Q: What chemical problem does this site pose?

A: The target, an adhesin domain-containing protein from Prolixibacteraceae, presents strands and loops where hydrophobic side chains lie among polar and charged groups. A binder must cover the greasy patches while giving the polar groups partners to replace water. Everything said here about structure and binding is computed, not measured.

Q: The target sequence is MKKYILAAILMVATLSTAFSQKVIIKNLEVSGKKVGLKFDFADSIRIEAWSKNTVELEVSVNIDNNRFNEYFKLNENSFSGDIDLVEKIDFEAIKKIKGTGNNCNFDKMIRYKLKVPSSLEFSLKTIAGQVILQGSLGKISVNSISGFIDYAVPASMKARINLSTVTGDVYSDVKFDNRPSKEMSWVGTKRDLTLNSGTLPIKLETVSGNIYLRKSKQLN

The starting minibinder, of 86 residues, is MKDSLEKLKENEEFLKDLKELRKEVREEFKDFPEFRKGGDGPIVRSNIGGRLFIFNLNNEEDKKEYEEYKKFKKRFDKMVFKVLGI

Predicted starting complex, target first:
Amino acid sequence: MKKYILAAILMVATLSTAFSQKVIIKNLEVSGKKVGLKFDFADSIRIEAWSKNTVELEVSVNIDNNRFNEYFKLNENSFSGDIDLVEKIDFEAIKKIKGTGNNCNFDKMIRYKLKVPSSLEFSLKTIAGQVILQGSLGKISVNSISGFIDYAVPASMKARINLSTVTGDVYSDVKFDNRPSKEMSWVGTKRDLTLNSGTLPIKLETVSGNIYLRKSKQLN
Amino acid sequence: MKDSLEKLKENEEFLKDLKELRKEVREEFKDFPEFRKGGDGPIVRSNIGGRLFIFNLNNEEDKKEYEEYKKFKKRFDKMVFKVLGI
């Protein structure tokens, strides 16, 4: 009888709690400003055009089963008059707690969703985040090392689009220059193309990722 | 001073290792469908090797492939952390 009472007390004392993901929501006034986005360790970045004049940003963060989410921050800087949003992860603090020395081995999932005005000029840098762009965007530049870049453009989009990958491939199903719309097919590793006689500059660059320029109704 | 992408792009050893990693990922997963729909169950999307990987973790083959994929993800992270001093 005493053994079972002690065992029951110990079992109750070992209950643990689950951790939840961290979510940051920002709403930014951007009229007349350029926006710089530096999301080095993002896994997914989705950016779509909307009819409002503000930027809505949501990021969800899970680092090592949500154990280390407090070490993620999204810093905003507007000293130049333009806005920079910079992801910061305190890897040194995480490594000290885990005791892993110079080897930072952790599981993470960091996902960004942005809604931006069609007029917004922005740049995006990420190391390996998958980049999904949708709608009538403004003058933009995307740079990554790895991960795909996928832009779904409306049929009426007027732009000049520069697509470049060093070791990846570029695919497209849209009409551009003298090329008719057709099934998704390979179009090279570098392309400087025009949609609907447009001049709006759009630049999508990666080192090893693929680039997809697709008709907007095919994302889903 | 230099941003992270500049440091990575100018590092010749990193670029060589990235090219090898891409080759190995593409060979290891050459039979894995590139334009696959997700399925019923937990979906993991990932993009090491420059393509979309969609793993349905209720599918035993996908679960097995995902465990192998995670080894390449960890290798990529080590390569990046080495250059960035993390």

What happens with glutamate in place of Ser4 and aspartate in place of Leu5?

A: In the binder's first helix, Ser4 hydrogen-bonds to target Lys38 and Asp40, while Leu5 rests against target Lys125, Ile127, Asn143 and Ile145. Predicted affinity decreases sharply. The binder adopts a different pose, with its Asp5 against target Ser185 and Trp186. The original site probably accommodates one or both acids poorly.

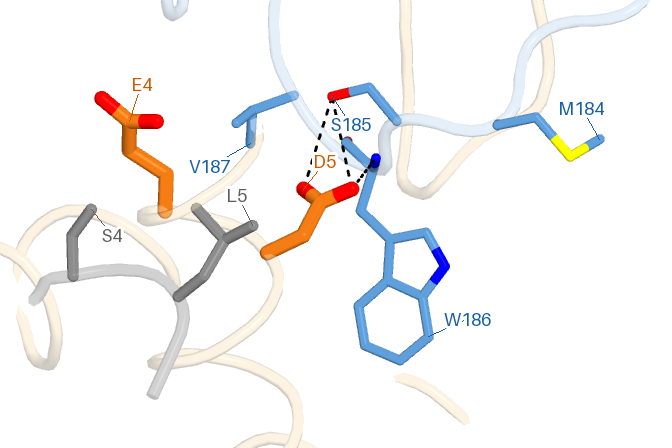
Aspartate at 5 and glutamate at 4 near target Trp186 and Val187, with the old binder overlaid on the new pose (old side chains gray, new orange, target blue). Dashes in these pictures mark polar contacts in a single prediction; some don't hold up in repeat predictions, and the text doesn't count them.

Q: What about leucine in place of Arg26 and tryptophan in place of Phe76?

A: Arg26, in the second helix, grazes target Asn210; Phe76, in the third, covers target Ile127, Ala128 and Ser146. Predicted affinity is about the same, so the start remains the working design. Leucine finds no lasting contact, and tryptophan covers the same three residues, suggesting room for a larger ring.

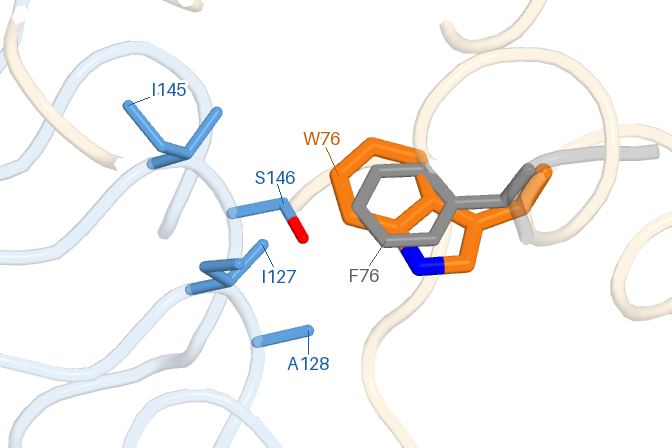
Tryptophan in place of Phe76, beside target Ile127, Ala128 and Ser146.

Q: And asparagine in place of Arg22, with methionine in place of Lys73?

A: Arg22, in the second helix, hydrogen-bonds to the backbone of target Thr167 and Ser208; Lys73, in the third, sits near target Lys108. Predicted affinity hardly moves, and neither mutation is kept. Asparagine only brushes Ser208, and methionine has no stable partner. Relief of charge repulsion may offset the lost bonds.

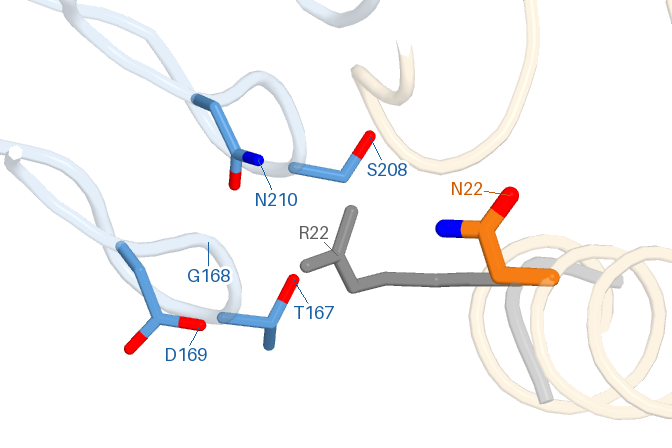
Asparagine in place of Arg22, near target Thr167 and Ser208.

Q: What comes of glutamate in place of Lys37 and aspartate in place of Ser46?

A: Neither Lys37, in a loop, nor Ser46, in the first strand, touches the target consistently. Predicted affinity is higher, and this variant becomes the working design. Glutamate forms a salt bridge with target Arg214, while aspartate grazes target Gln130. The bridge is a plausible cause, though neither mutation appears alone.

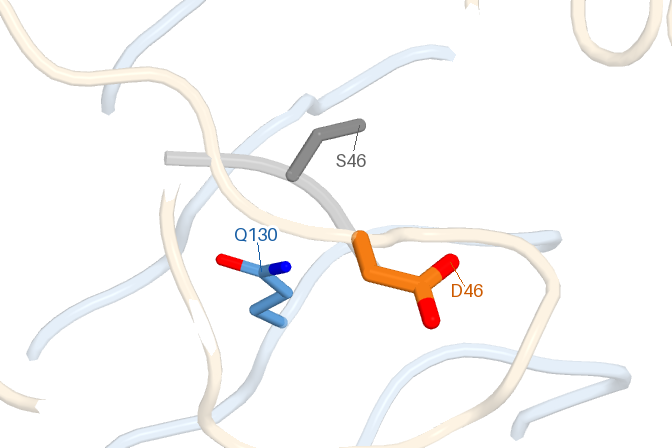
Aspartate in place of Ser46, beside target Gln130.

Q: How does tyrosine fare in place of both Leu18 and Glu34?

A: Leu18, in the second helix, lies against target Ser208, and loop residue Glu34 hydrogen-bonds to target Asn210 and Tyr212. Predicted affinity decreases. Binder Tyr18 reaches target Ser146 as well as Ser208, but binder Tyr34 makes no lasting contact. The lost hydrogen bonds may outweigh the added packing.

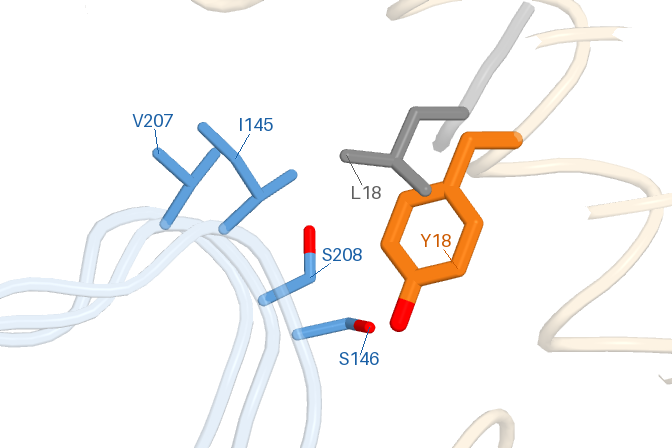
Tyrosine in place of Leu18, near target Ser146 and Ser208.

Q: What about isoleucine in place of Lys9 and valine in place of Phe14?

A: Lys9, in the first helix, hydrogen-bonds to target Asn143 and lies along target Ile145 and Val207. Phe14, in the second, also meets Ile145. This variant has lower predicted affinity. Isoleucine retains only Ile145, and valine loses steady contact, so both side chains may be too short.

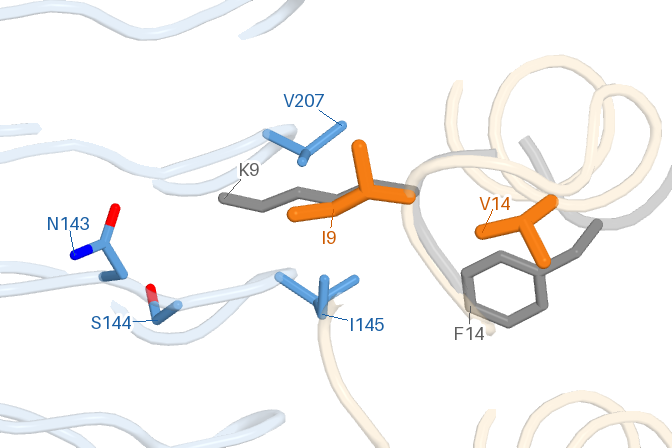
Isoleucine at 9 and valine at 14, with target Asn143, Ile145 and Val207.

Q: And leucine in place of Arg45, with serine in place of Gly50?

A: Arg45, in the first strand, touches target Gln130 and Phe148 and sits near the like charge of target Arg46. Loop residue Gly50 shares a backbone hydrogen bond with target Asn210. Predicted affinity is essentially unchanged, and the working design stands. Leucine preserves the packing, and serine adds hydrogen bonds to target Phe148 and Tyr212. Binder Arg22 loses its bond to target Thr167, perhaps cancelling any gain.

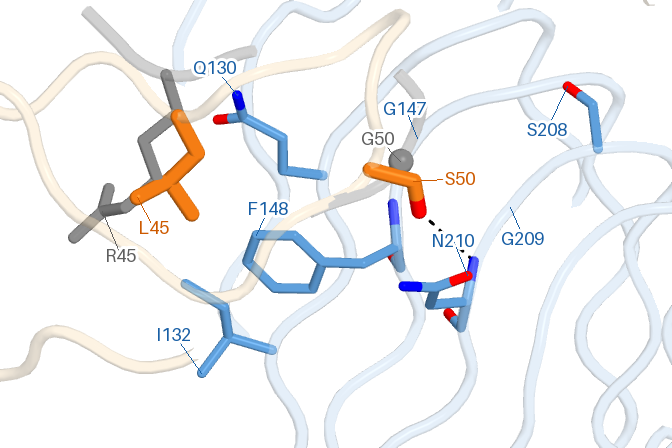
Serine at 50 and leucine at 45, with target Gln130, Phe148 and Asn210.

Q: What follows from glutamate in place of Leu5 and tyrosine in place of Phe35?

A: Leu5 occupies the patch around target Ile127 and Ile145, and loop residue Phe35 contacts target Tyr171, Met184 and Tyr212. Predicted affinity is lower. Glutamate only skims the patch, and tyrosine has no steady partner. Lost hydrophobic packing at either position could be responsible.

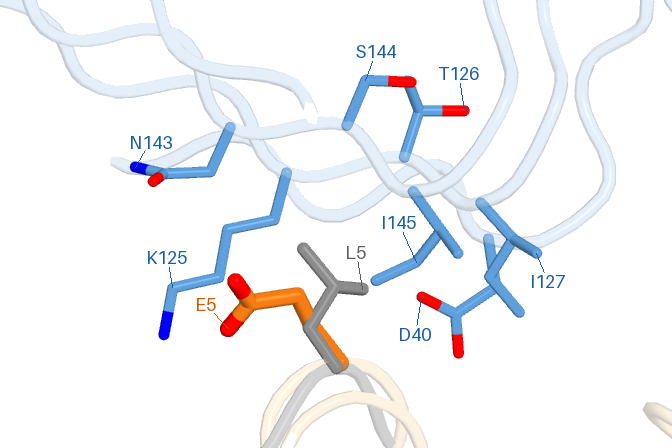
Glutamate in place of Leu5, near target Lys125, Ile127 and Ile145.

Q: What about valine in place of Phe14 and tyrosine in place of Phe76?

A: Phe14 touches target Ile145, and Phe76 touches target Ile127 and Ala128. Predicted affinity is much lower. Valine again loses contact, while tyrosine hydrogen-bonds to target Ser146 but leaves Ile127. One polar bond probably cannot repay the packing lost on two isoleucines.

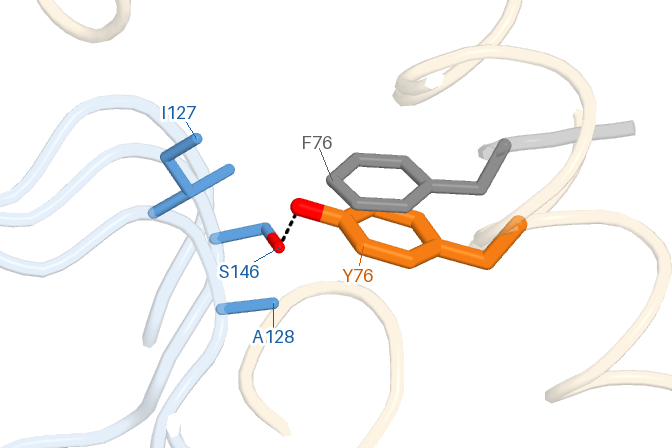
Tyrosine in place of Phe76, beside target Ile127, Ala128 and Ser146.

Q: And proline in place of Leu52, with isoleucine in place of Phe81?

A: Leu52, in the second strand, rests on target Phe148 and Tyr212; Phe81, in the third helix, meets target Phe41, Phe91 and Phe106. Predicted affinity increases, and both mutations join the working design. Proline keeps both aromatic partners, whereas isoleucine merely grazes target Asn103. Elsewhere, binder Arg22 gains a salt bridge with target Asp169, and the backbone of binder Arg45 bonds to target Arg111. A subtle repositioning may help, since contacts at the mutated positions do not explain the gain.

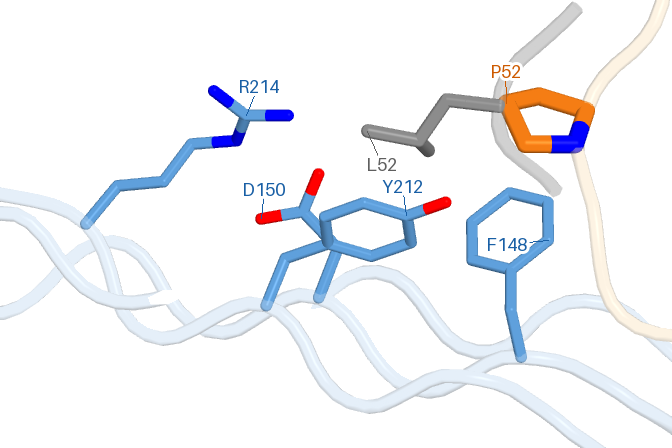
Proline in place of Leu52, beside target Phe148 and Tyr212.

Q: What happens with glutamate in place of Lys9 and lysine in place of Glu67?

A: Lys9 still engages target Asn143, Ile145 and Val207, while Glu67, in the third helix, has no regular target contact. Predicted affinity decreases. Glutamate keeps only Ile145, and the new lysine finds no partner, which suggests that the loss arises at position 9.

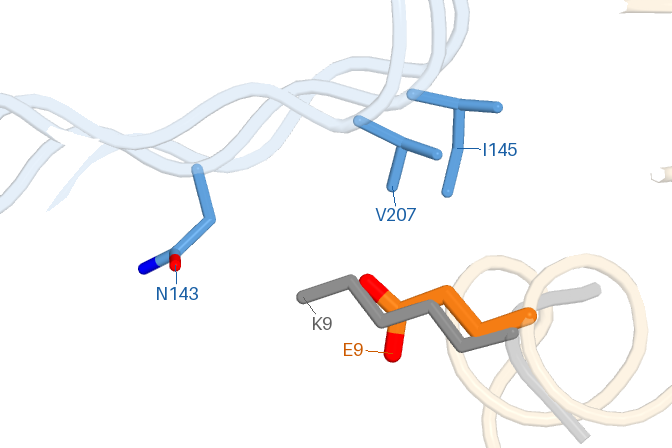
Glutamate in place of Lys9, near target Asn143, Ile145 and Val207.

Q: What if glutamate in place of Lys9 comes with leucine in place of Ile86?

A: Lys9 has those same three partners, and Ile86, at the binder's end, lies against target Phe41 and Phe91. The decrease in predicted affinity is large. Glutamate again holds only target Ile145; leucine keeps both rings and adds a backbone hydrogen bond to target Lys95. Losing lysine's contacts probably contributes, without explaining the size of the drop.

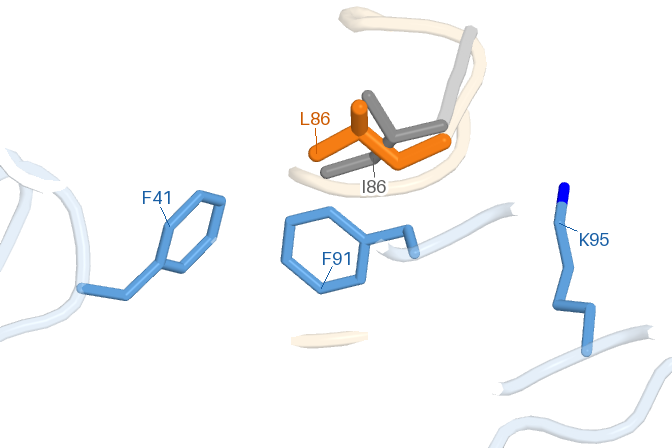
Leucine in place of Ile86, with target Phe41, Phe91 and Lys95.

Q: And aspartate in place of Asn59, with leucine in place of Ile86?

A: Loop residue Asn59 has no stable target contact, while Ile86 touches the two target phenylalanines. Predicted affinity is lower. Aspartate finds no partner, and leucine behaves as before. The bond from binder Arg45 to target Arg111 disappears, but the local contacts offer no clear explanation.

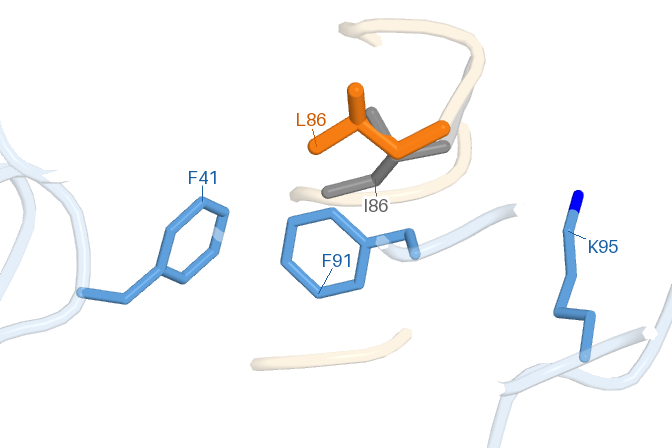
Leucine at binder position 86, beside target Phe41, Phe91 and Lys95.

Q: How about glutamate in place of Lys9 and lysine in place of Gly39?

A: Lys9 bonds to target Asn143 and lies across target Ile145 and Val207; loop residue Gly39 has no lasting contact. Predicted affinity decreases greatly. The new lysine stays unengaged, and glutamate keeps the packing but lacks the hydrogen bond. Every replacement of Lys9 loses that bond, so it probably matters, although here binder Arg22 also loses its salt bridge.

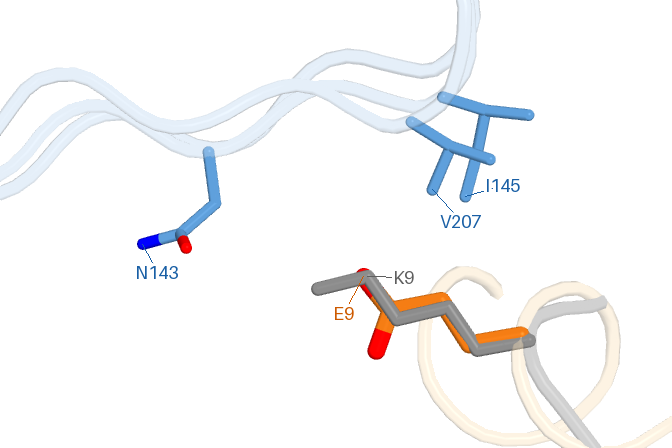
Glutamate at binder position 9, with target Asn143, Ile145 and Val207.

Q: What about valine in place of Ile48 and asparagine in place of Ile81?

A: Ile48, in the first strand, has no steady target partner, and Ile81 just brushes target Asn103. Predicted affinity stays roughly level, and neither mutation is retained. Valine gains no contact, and asparagine skims target Cys104 and Phe106, suggesting that position 81 now contributes little.

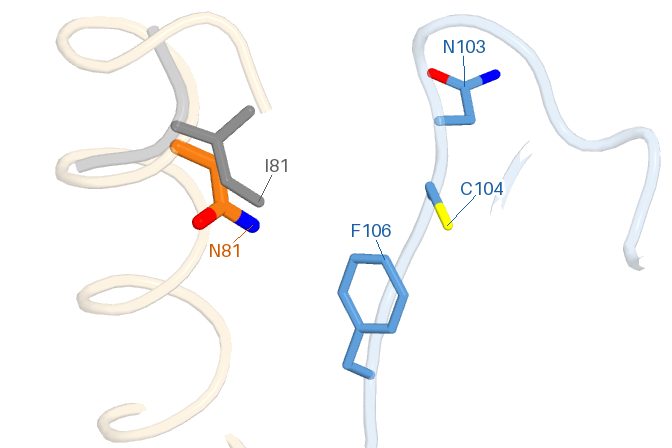
Asparagine in place of Ile81, near target Asn103, Cys104 and Phe106.

Q: And methionine in place of Asp46, with proline in place of Glu60?

A: Asp46 sits near the like charge of target Asp43; Glu60, in the third helix, makes no consistent target contact. Predicted affinity comes out lower. Methionine lightly touches target Met109 and Gln130, and proline has no partner. Proline might disturb its helix, or the lost bond between binder Arg45 and target Arg111 might matter.

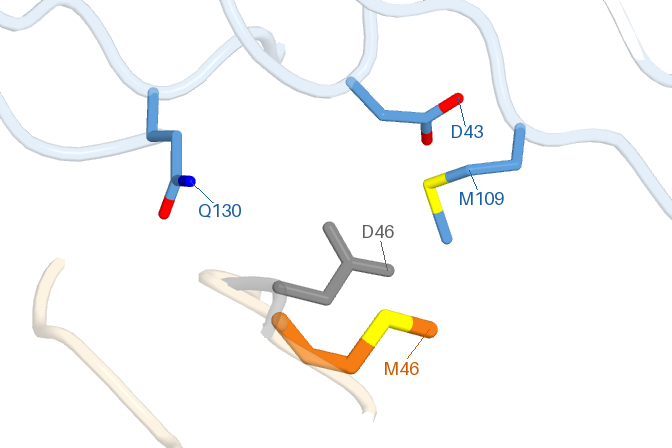
Methionine in place of Asp46, near target Asp43, Met109 and Gln130.

Q: Which design is best overall?

A: The one carrying Glu37, Asp46, Pro52 and Ile81 has higher predicted affinity than the start and a confidently modelled interface. Its sequence is MKDSLEKLKENEEFLKDLKELRKEVREEFKDFPEFREGGDGPIVRDNIGGRPFIFNLNNEEDKKEYEEYKKFKKRFDKMVIKVLGI

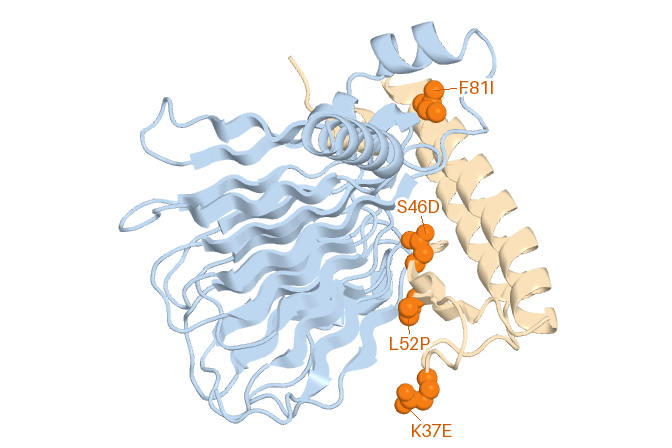
The final complex, target pale blue and binder pale orange, with side chains that differ from the start as orange spheres.

Q: What does this target want from a binder?

A: The predictions favor hydrophobic cover for target Ile127 and Ile145, supplied by binder Leu5, Leu8, Phe14, Phe76 and Val80, with tryptophan tolerated at 76. Binder Pro52 and Ile86 cover target aromatic rings. Among polar contacts, they favor binder Lys9 bonding to target Asn143 and binder Glu34 to target Tyr212. Binder Arg22 is well connected but appears replaceable in the starting design.

They also favor Glu37 with Asp46, and Pro52 with Ile81, although the Glu37 salt bridge is absent from the final model and position 81 accepts asparagine. They disfavor acids at binder positions 5 and 9, valine at 14, tyrosine at 34, 35 or 76, and leucine at 86. Because the mutations come in pairs, each preference for a single position remains an inference.